Reading an antibody interface on a DUF2384 domain protein, one variant at a time

The target is a DUF2384 domain-containing protein from Sphingomonas, and the sequence shown may be only one domain of it. The binder is an antibody Fv, a heavy and a light variable domain. Residues are numbered sequentially along each chain as shown.

Target sequence: MTAEQLDELISEMTRRHRTSVEQLTRMLATDEGSNVYELAAKVAGPGVRAADWLTTAQIGLGGAVPAVLALEADGRERVMTFLMQIDQGVFV

Starting binder, heavy then light: VH: QVQLVQSGAEVKKPGSSVKVSCKASGYTFRLFDMNWVRQAPGQGLEWMGRVLAVIGEADYAEKFKKRVTITADKSTSTAYMELSSLRSEDTAVYYCARGSAEDYSLDYWGQGTLVTVSS VL: EIVLTQSPDFQSVTPKEKVTITCSANSAVKEVYWYQQKPDQSPKLWVHGTSKLASGVPSRFSGSGSGTDFTLTINSLEAEDAATYYCHHFQNGVGTFGGGTKVEIK

The site is mostly helical. Target residues Arg18, Val21, Glu22, Thr25, Arg26, Leu28 and Ala29 lie in helices, as does Leu71, while Thr30 and Glu72 sit in loops. It is a mixed surface: two basic residues and an acidic one beside a small, mostly nonpolar patch. In the starting model, heavy Leu31 and Phe32 cover the patch around Ala29, heavy Arg50, Glu57 and Asp59 pair with target charges, and heavy Ala101 and Tyr104 reach Arg26 and Glu22.

Every structure and every outcome below is computed; none has been tested at the bench.

Each problem compares a variant with the baseline, meaning the best design so far. Try to answer before reading the solution.

1. Problem: Heavy Val54, in CDR-H2, rests against target Thr25. Does the variant with isoleucine in place of Val54 still hold onto the target as well as before? Solution: Yes, and the prediction is that it holds on better. Ile54 makes the same contact with Thr25. The likely reason is its slightly larger nonpolar side chain, which can cover a little more surface. This variant becomes the baseline.

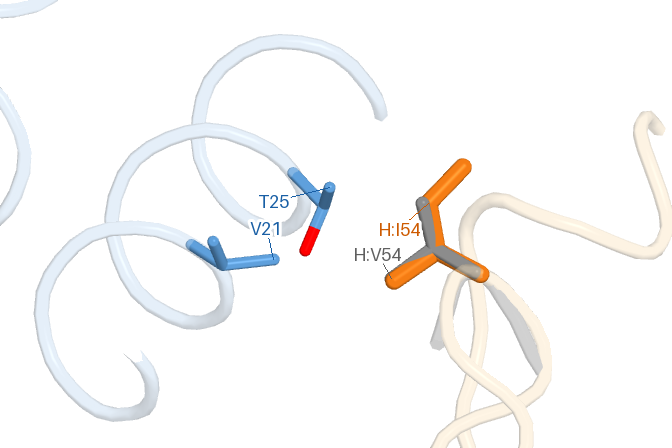
Heavy isoleucine in place of Val54, with target Val21 and Thr25; the old side chain is gray, the new one orange and the target's residues blue. These views use one predicted model apiece and draw its polar contacts as dashes; the text goes by what most predictions agree on, which may be fewer bonds.

2. Problem: Heavy Ile54 now lies against target Thr25. If you have time, could you check whether glutamine in place of Ile54 gives the target a stronger partner than the baseline? Solution: No, a weaker one is predicted. Gln54 still touches Thr25, so the contact itself survives. What changes is polarity: an amide probably gains less than a hydrocarbon from being buried here. The baseline keeps Ile54.

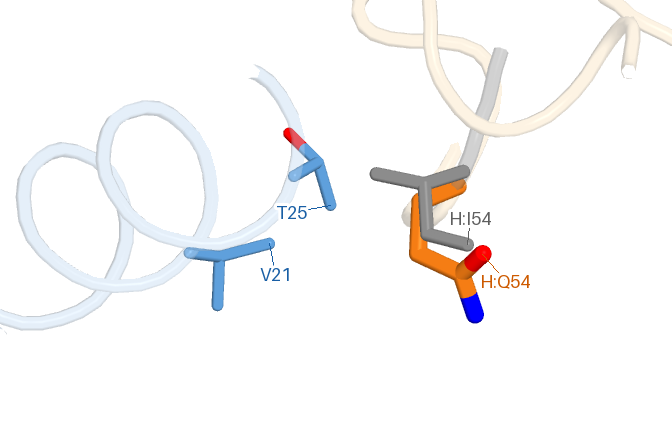
Heavy glutamine in place of Ile54, with target Val21 and Thr25.

3. Problem: Two substitutions come together in CDR-H2: asparagine in place of heavy Arg50, and phenylalanine in place of heavy Ile54. Arg50 forms a salt bridge with target Glu22, though it also sits near the like charge of Arg18; Ile54 covers Thr25. Is the pair harmful or helpful? Solution: Harmful, and by a wide margin, according to the prediction. The model finds no reliable placement for either new side chain. Asparagine carries no charge to pair with Glu22, which may contribute, but the two substitutions cannot be judged separately. The baseline is unchanged.

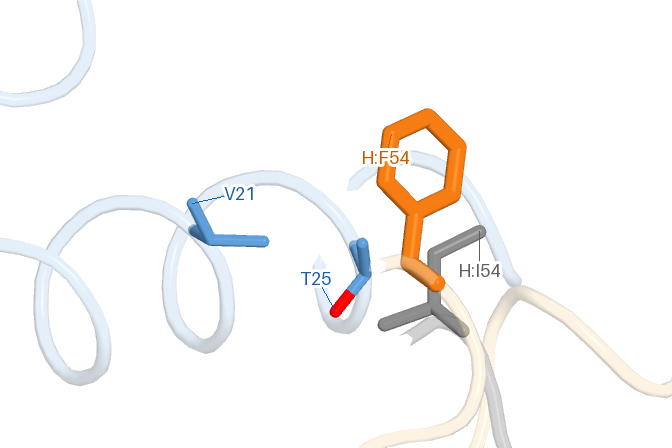
Heavy phenylalanine in place of Ile54, with target Val21 and Thr25.

4. Problem: Heavy Ala101, in CDR-H3, hydrogen-bonds to target Arg26 through its backbone and lies against Ala29. Say we engineer glutamic acid in place of Ala101. Gain, loss, or no real change in binding? Solution: Loss, and a large one, in the prediction. No dependable position emerges for Glu101, so its contacts cannot be read. An acid might seem welcome near Arg26, but a larger, charged side chain probably fits poorly against Ala29. The baseline keeps Ala101.

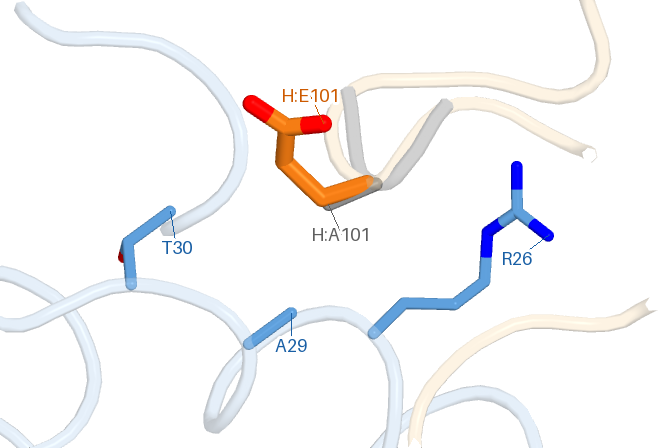
Heavy glutamic acid in place of Ala101, with target Arg26, Ala29 and Thr30.

5. Problem: Heavy Leu31, in CDR-H1, covers target Thr25 and Ala29. Briefly: phenylalanine in place of Leu31, and binding? Solution: The substitution is predicted to impair it. Phe31 still meets both Thr25 and Ala29, but heavy Ala101 loses its own contact with Ala29. The bulkier ring may disturb its neighbor, though that is an inference. The baseline keeps Leu31.

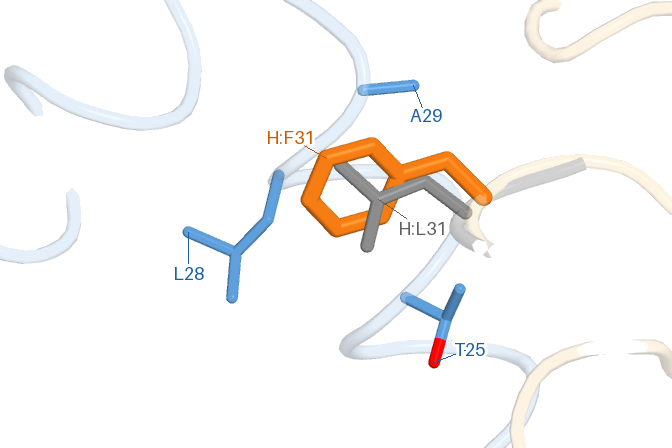
Heavy phenylalanine in place of Leu31, with target Thr25, Leu28 and Ala29.

6. Problem: Return to heavy Ala101, with its backbone hydrogen bond to target Arg26 and its contact with Ala29. This time the substitution is small: serine in place of Ala101. Pick the right word for the variant's binding: stronger or weaker? Solution: Weaker, and far weaker, by prediction. The model does not place Ser101 with confidence. Serine is only slightly larger than alanine, so bulk alone is a poor explanation; its added polarity beside Ala29 is a more plausible one. The baseline stands.

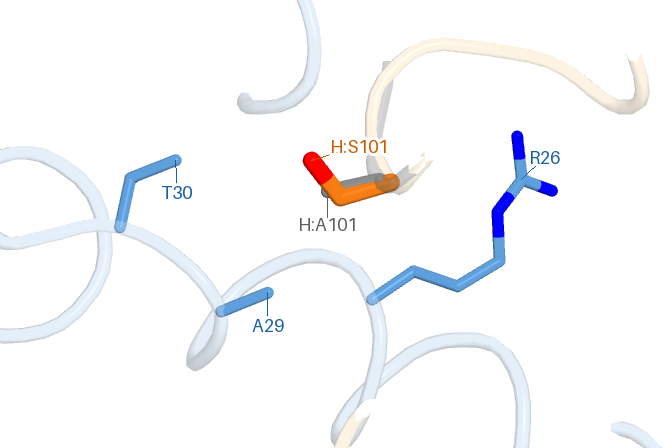
Heavy serine in place of Ala101, with target Arg26, Ala29 and Thr30.

7. Problem: Heavy Asp59, in CDR-H2, forms a salt bridge with target Arg18. Does the variant with phenylalanine in place of Asp59 still hold onto the target as well as before? Solution: No, it is predicted to hold on far less well. Phe59 has no trustworthy placement in the model. The simplest inference is that an uncharged ring cannot replace the acid's charge pairing with Arg18. The baseline keeps Asp59.

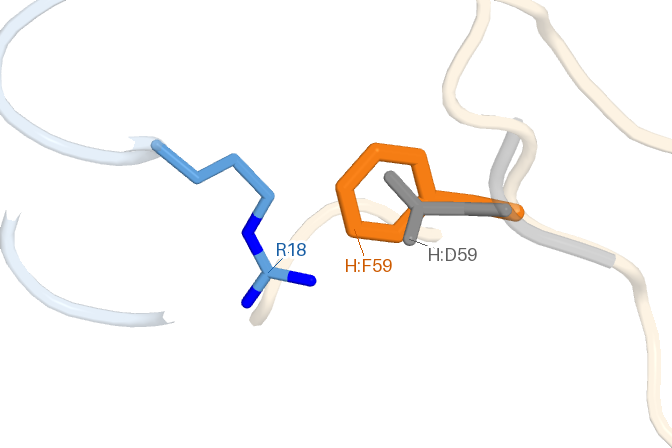
Heavy phenylalanine in place of Asp59, with target Arg18.

8. Problem: Two substitutions arrive together, one in each chain. Lysine takes the place of heavy Glu102, in CDR-H3, whose backbone hydrogen-bonds to target Arg26. Aspartic acid takes the place of light Gly93, in CDR-L3, which has no steady contact with the target. If you have time, could you check whether the pair gives the target a stronger partner than the baseline? Solution: Yes, a stronger partner is predicted. Lys102 keeps the backbone hydrogen bond, while Asp93 forms a salt bridge with Arg18 despite lying near the like charge of Glu22. The new charge pairing may help, but nothing here separates the two substitutions. Both pass into the baseline.

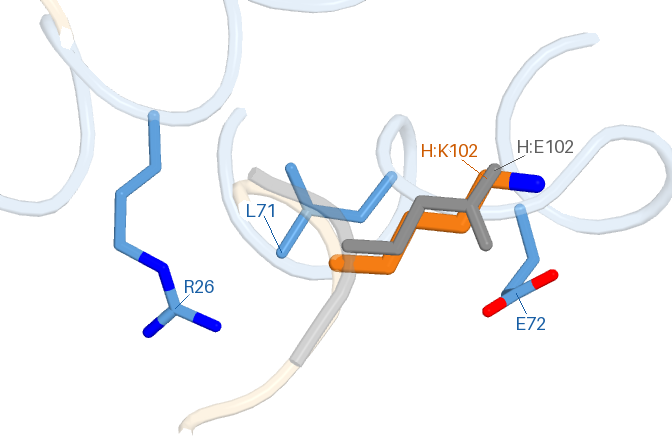
Heavy lysine in place of Glu102, with target Arg26, Leu71 and Glu72.

9. Problem: Heavy Tyr104, in CDR-H3, hydrogen-bonds to target Glu22 and Arg26 and lies against both. Is arginine in place of Tyr104 harmful or helpful? Solution: Helpful, the prediction says. Arg104 forms a salt bridge with Glu22 and still lies against Arg26, even with two like charges close together. Nearby, heavy Ala101 gains a contact with Arg26 and heavy Leu52 loses one with Arg18. The opposite charge offered to Glu22 probably outweighs the repulsion. Arg104 joins the baseline.

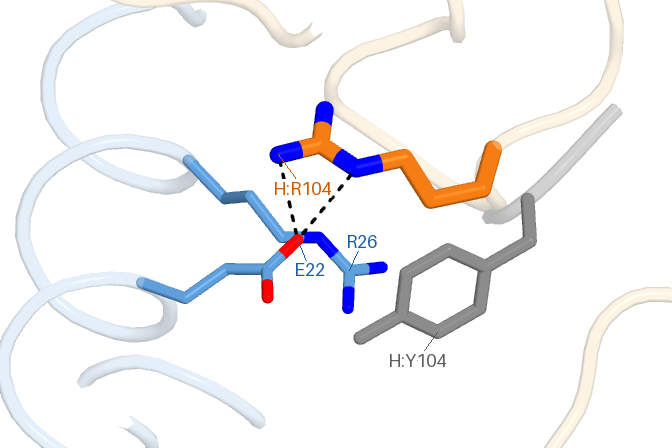
Heavy arginine in place of Tyr104, with target Glu22 and Arg26.

10. Problem: In the current baseline, light Asp93 no longer shows its salt bridge with target Arg18; what remains is its nearness to the like charge of Glu22. Say we engineer tyrosine in place of Asp93. Gain, loss, or no real change in binding? Solution: Loss, in the prediction. Yet Tyr93 hydrogen-bonds to target Thr19 and lies against Glu22, which looks like an improvement on paper. The contacts do not explain this result. The baseline keeps Asp93.

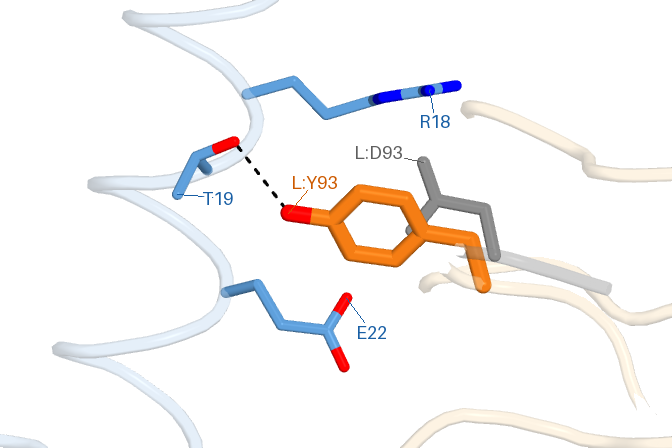
Light tyrosine in place of Asp93, with target Arg18, Thr19 and Glu22.

11. Problem: Heavy Lys102 hydrogen-bonds to target Arg26 through its backbone. Briefly: tryptophan in place of Lys102, and binding? Solution: The substitution is predicted to impair it severely. Trp102 keeps the backbone hydrogen bond and even adds a contact with Glu72, so the listed contacts do not account for the drop. The bulk of the side chain may carry a cost that they do not show. The baseline keeps Lys102.

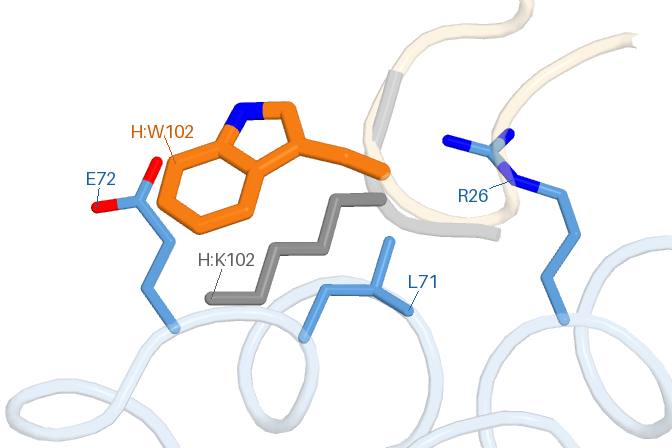
Heavy tryptophan in place of Lys102, with target Arg26, Leu71 and Glu72.

12. Problem: Heavy Arg50 forms a salt bridge with target Glu22 and sits close to the like charge of Arg18. Now it is changed alone, with threonine in its place. Pick the right word for the variant's binding: stronger or weaker? Solution: Weaker, by a large predicted margin. Thr50 gets no confident placement. Removing the arginine relieves the crowding of like charges at Arg18 but gives up the pairing with Glu22, and that pairing probably matters more. The baseline keeps Arg50.

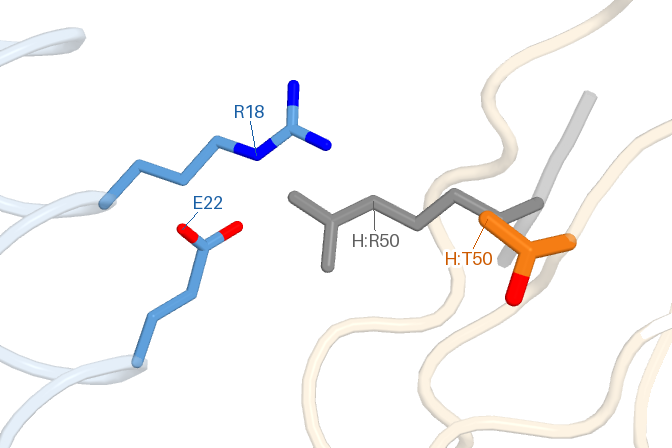
Heavy threonine in place of Arg50, with target Arg18 and Glu22.

13. Problem: Heavy Asp103, in CDR-H3, only grazes target Arg26. Does the variant with glutamine in place of Asp103 still hold onto the target as well as before? Solution: No, it is predicted to hold on less well. Gln103 makes glancing contact with both Arg26 and Glu72, so reach is not what is lost. The negative charge near Arg26 is gone, and that may be the reason. The baseline keeps Asp103.

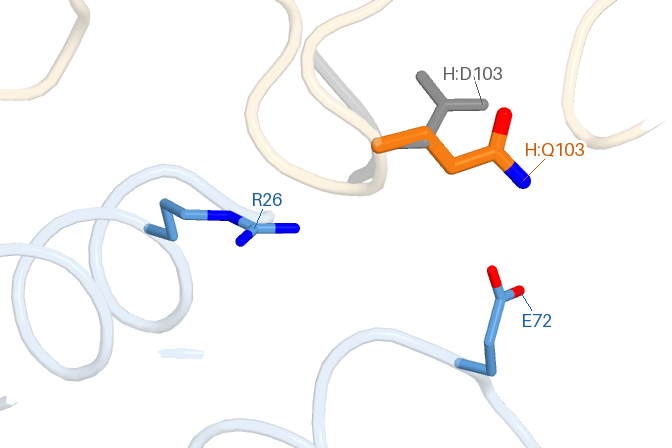
Heavy glutamine in place of Asp103, with target Arg26 and Glu72.

14. Problem: Heavy Arg104 forms a salt bridge with target Glu22 and lies against Arg26. If you have time, could you check whether isoleucine in place of Arg104 gives the target a stronger partner than the baseline? Solution: No, a far weaker one is predicted. Ile104 keeps only a faint touch on Arg26. Heavy Leu52 regains contact with Arg18, but heavy Ile55 loses Val21. A hydrocarbon side chain can neither pair with Glu22 nor hydrogen-bond to it, which probably explains much of the loss. The baseline keeps Arg104.

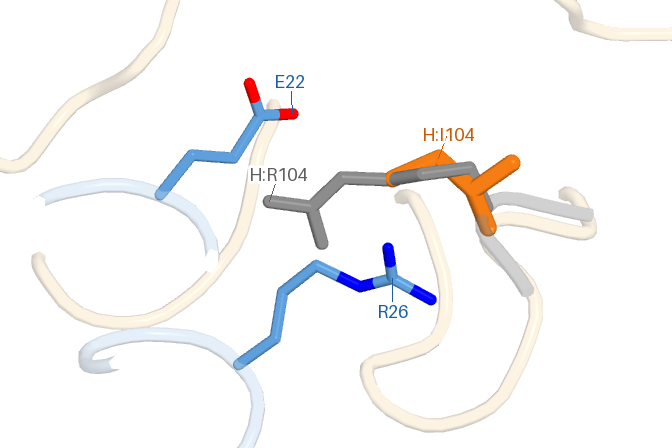
Heavy isoleucine in place of Arg104, with target Glu22 and Arg26.

15. Problem: Two heavy-chain substitutions come together: glutamic acid in place of Leu31, which covers target Thr25, Leu28 and Ala29, and lysine in place of Arg50, which pairs with Glu22. Are they harmful or helpful? Solution: Harmful, and strongly so, in the prediction. Neither new side chain is placed reliably. A charge set against the nonpolar patch is a likely problem, but lysine's share is unknown, since it keeps the positive charge and is not tried alone. The baseline is unchanged.

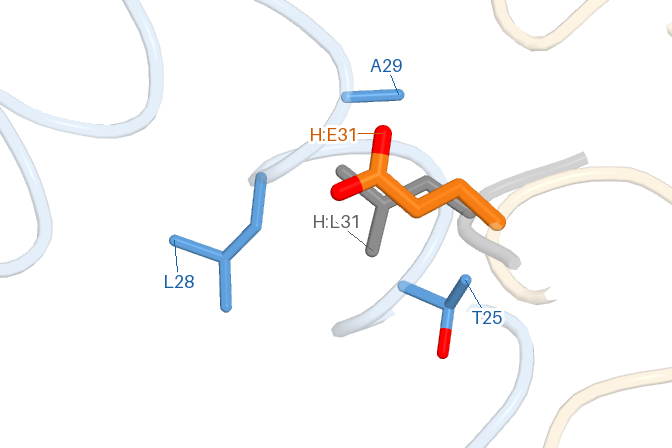
Heavy glutamic acid in place of Leu31, with target Thr25, Leu28 and Ala29.

16. Problem: Phenylalanine in place of heavy Leu31 returns, now joined by tyrosine in place of heavy Asp59. Leu31 covers target Thr25, Leu28 and Ala29; Asp59 forms a salt bridge with Arg18. Say we engineer both into the binder. Gain, loss, or no real change in binding? Solution: Loss, and a large one, by prediction. The model is unsure where either ring goes. Losing the acid that faces Arg18 is a plausible contributor, though the pair does not isolate it. The baseline stands.

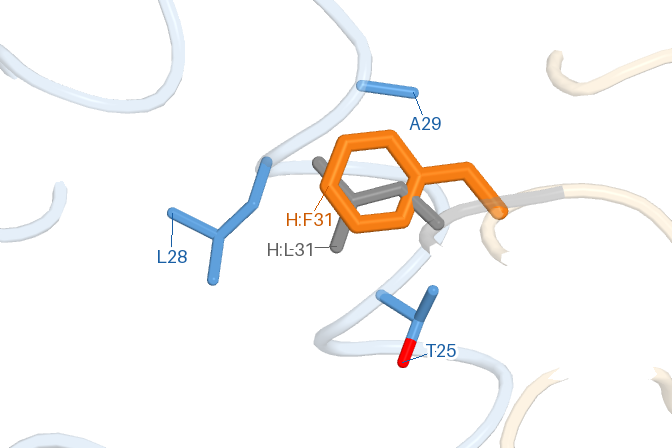
Heavy phenylalanine in place of Leu31, with target Thr25, Leu28 and Ala29.

17. Problem: Tyrosine goes in at two heavy-chain positions, in place of Ile54, which covers target Thr25, and in place of Ala101, which hydrogen-bonds to Arg26 through its backbone and lies against Arg26 and Ala29. Briefly: this pair, and binding? Solution: The pair is predicted to impair it badly. Tyr54 touches Val21 and Thr25; Tyr101 keeps its backbone hydrogen bond and meets Ala29 and Thr30. Heavy Glu57 also gains a salt bridge with Arg18. Against that, heavy Leu31 loses Ala29, Leu52 loses Glu22 and Ile55 loses Val21. Two bulky rings may push neighbors out of place, but their shares cannot be divided. The baseline is unchanged.

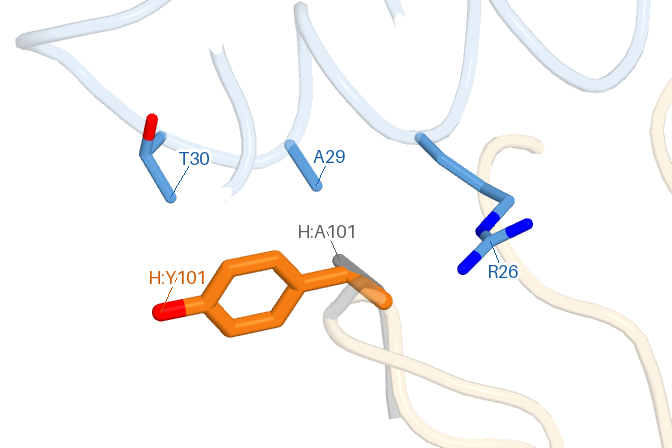
Heavy tyrosine in place of Ala101, with target Arg26, Ala29 and Thr30.

The overall best is therefore the baseline from problem 9. It carries heavy Ile54, Lys102 and Arg104 and light Asp93, and is predicted to be far better than the starting binder, with moderate confidence in its modelled interface.

Best design, heavy then light: VH: QVQLVQSGAEVKKPGSSVKVSCKASGYTFRLFDMNWVRQAPGQGLEWMGRVLAIIGEADYAEKFKKRVTITADKSTSTAYMELSSLRSEDTAVYYCARGSAKDRSLDYWGQGTLVTVSS VL: EIVLTQSPDFQSVTPKEKVTITCSANSAVKEVYWYQQKPDQSPKLWVHGTSKLASGVPSRFSGSGSGTDFTLTINSLEAEDAATYYCHHFQNDVGTFGGGTKVEIK

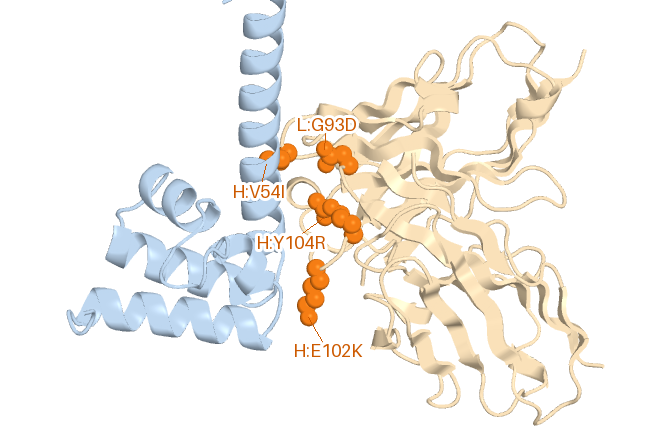
The whole complex, with the target pale blue, the binder pale orange and the side chains that differ from the start shown as orange spheres.

What does this target want from a binder? The predictions favor opposite charges at its charged residues. Glu22 is best met by arginine at heavy 50 and 104: threonine at 50 and isoleucine at 104 each cost a great deal. Arg18 calls for an acid at heavy 59, where phenylalanine fails alone and tyrosine fails in company. Near Arg26, aspartic acid at heavy 103 is preferred to glutamine.

Around Thr25 and Ala29, the predictions favor nonpolar side chains of moderate size. Leucine suits heavy 31 better than phenylalanine, and isoleucine suits heavy 54 better than valine or glutamine. Aromatic rings at 54 appear only in losing pairs, so their own effect stays uncertain. Heavy 101 is best left as alanine: glutamic acid and serine both fail there alone, and tyrosine fails as part of a pair.

Lysine at heavy 102 and aspartic acid at light 93 improve the prediction together, so neither earns separate credit, but tryptophan and tyrosine, respectively, do worse in their places. What to avoid, then, is removing a paired charge, putting polar groups against the nonpolar patch, or trusting added contacts alone: several losing variants gain contacts and are still predicted to bind less well.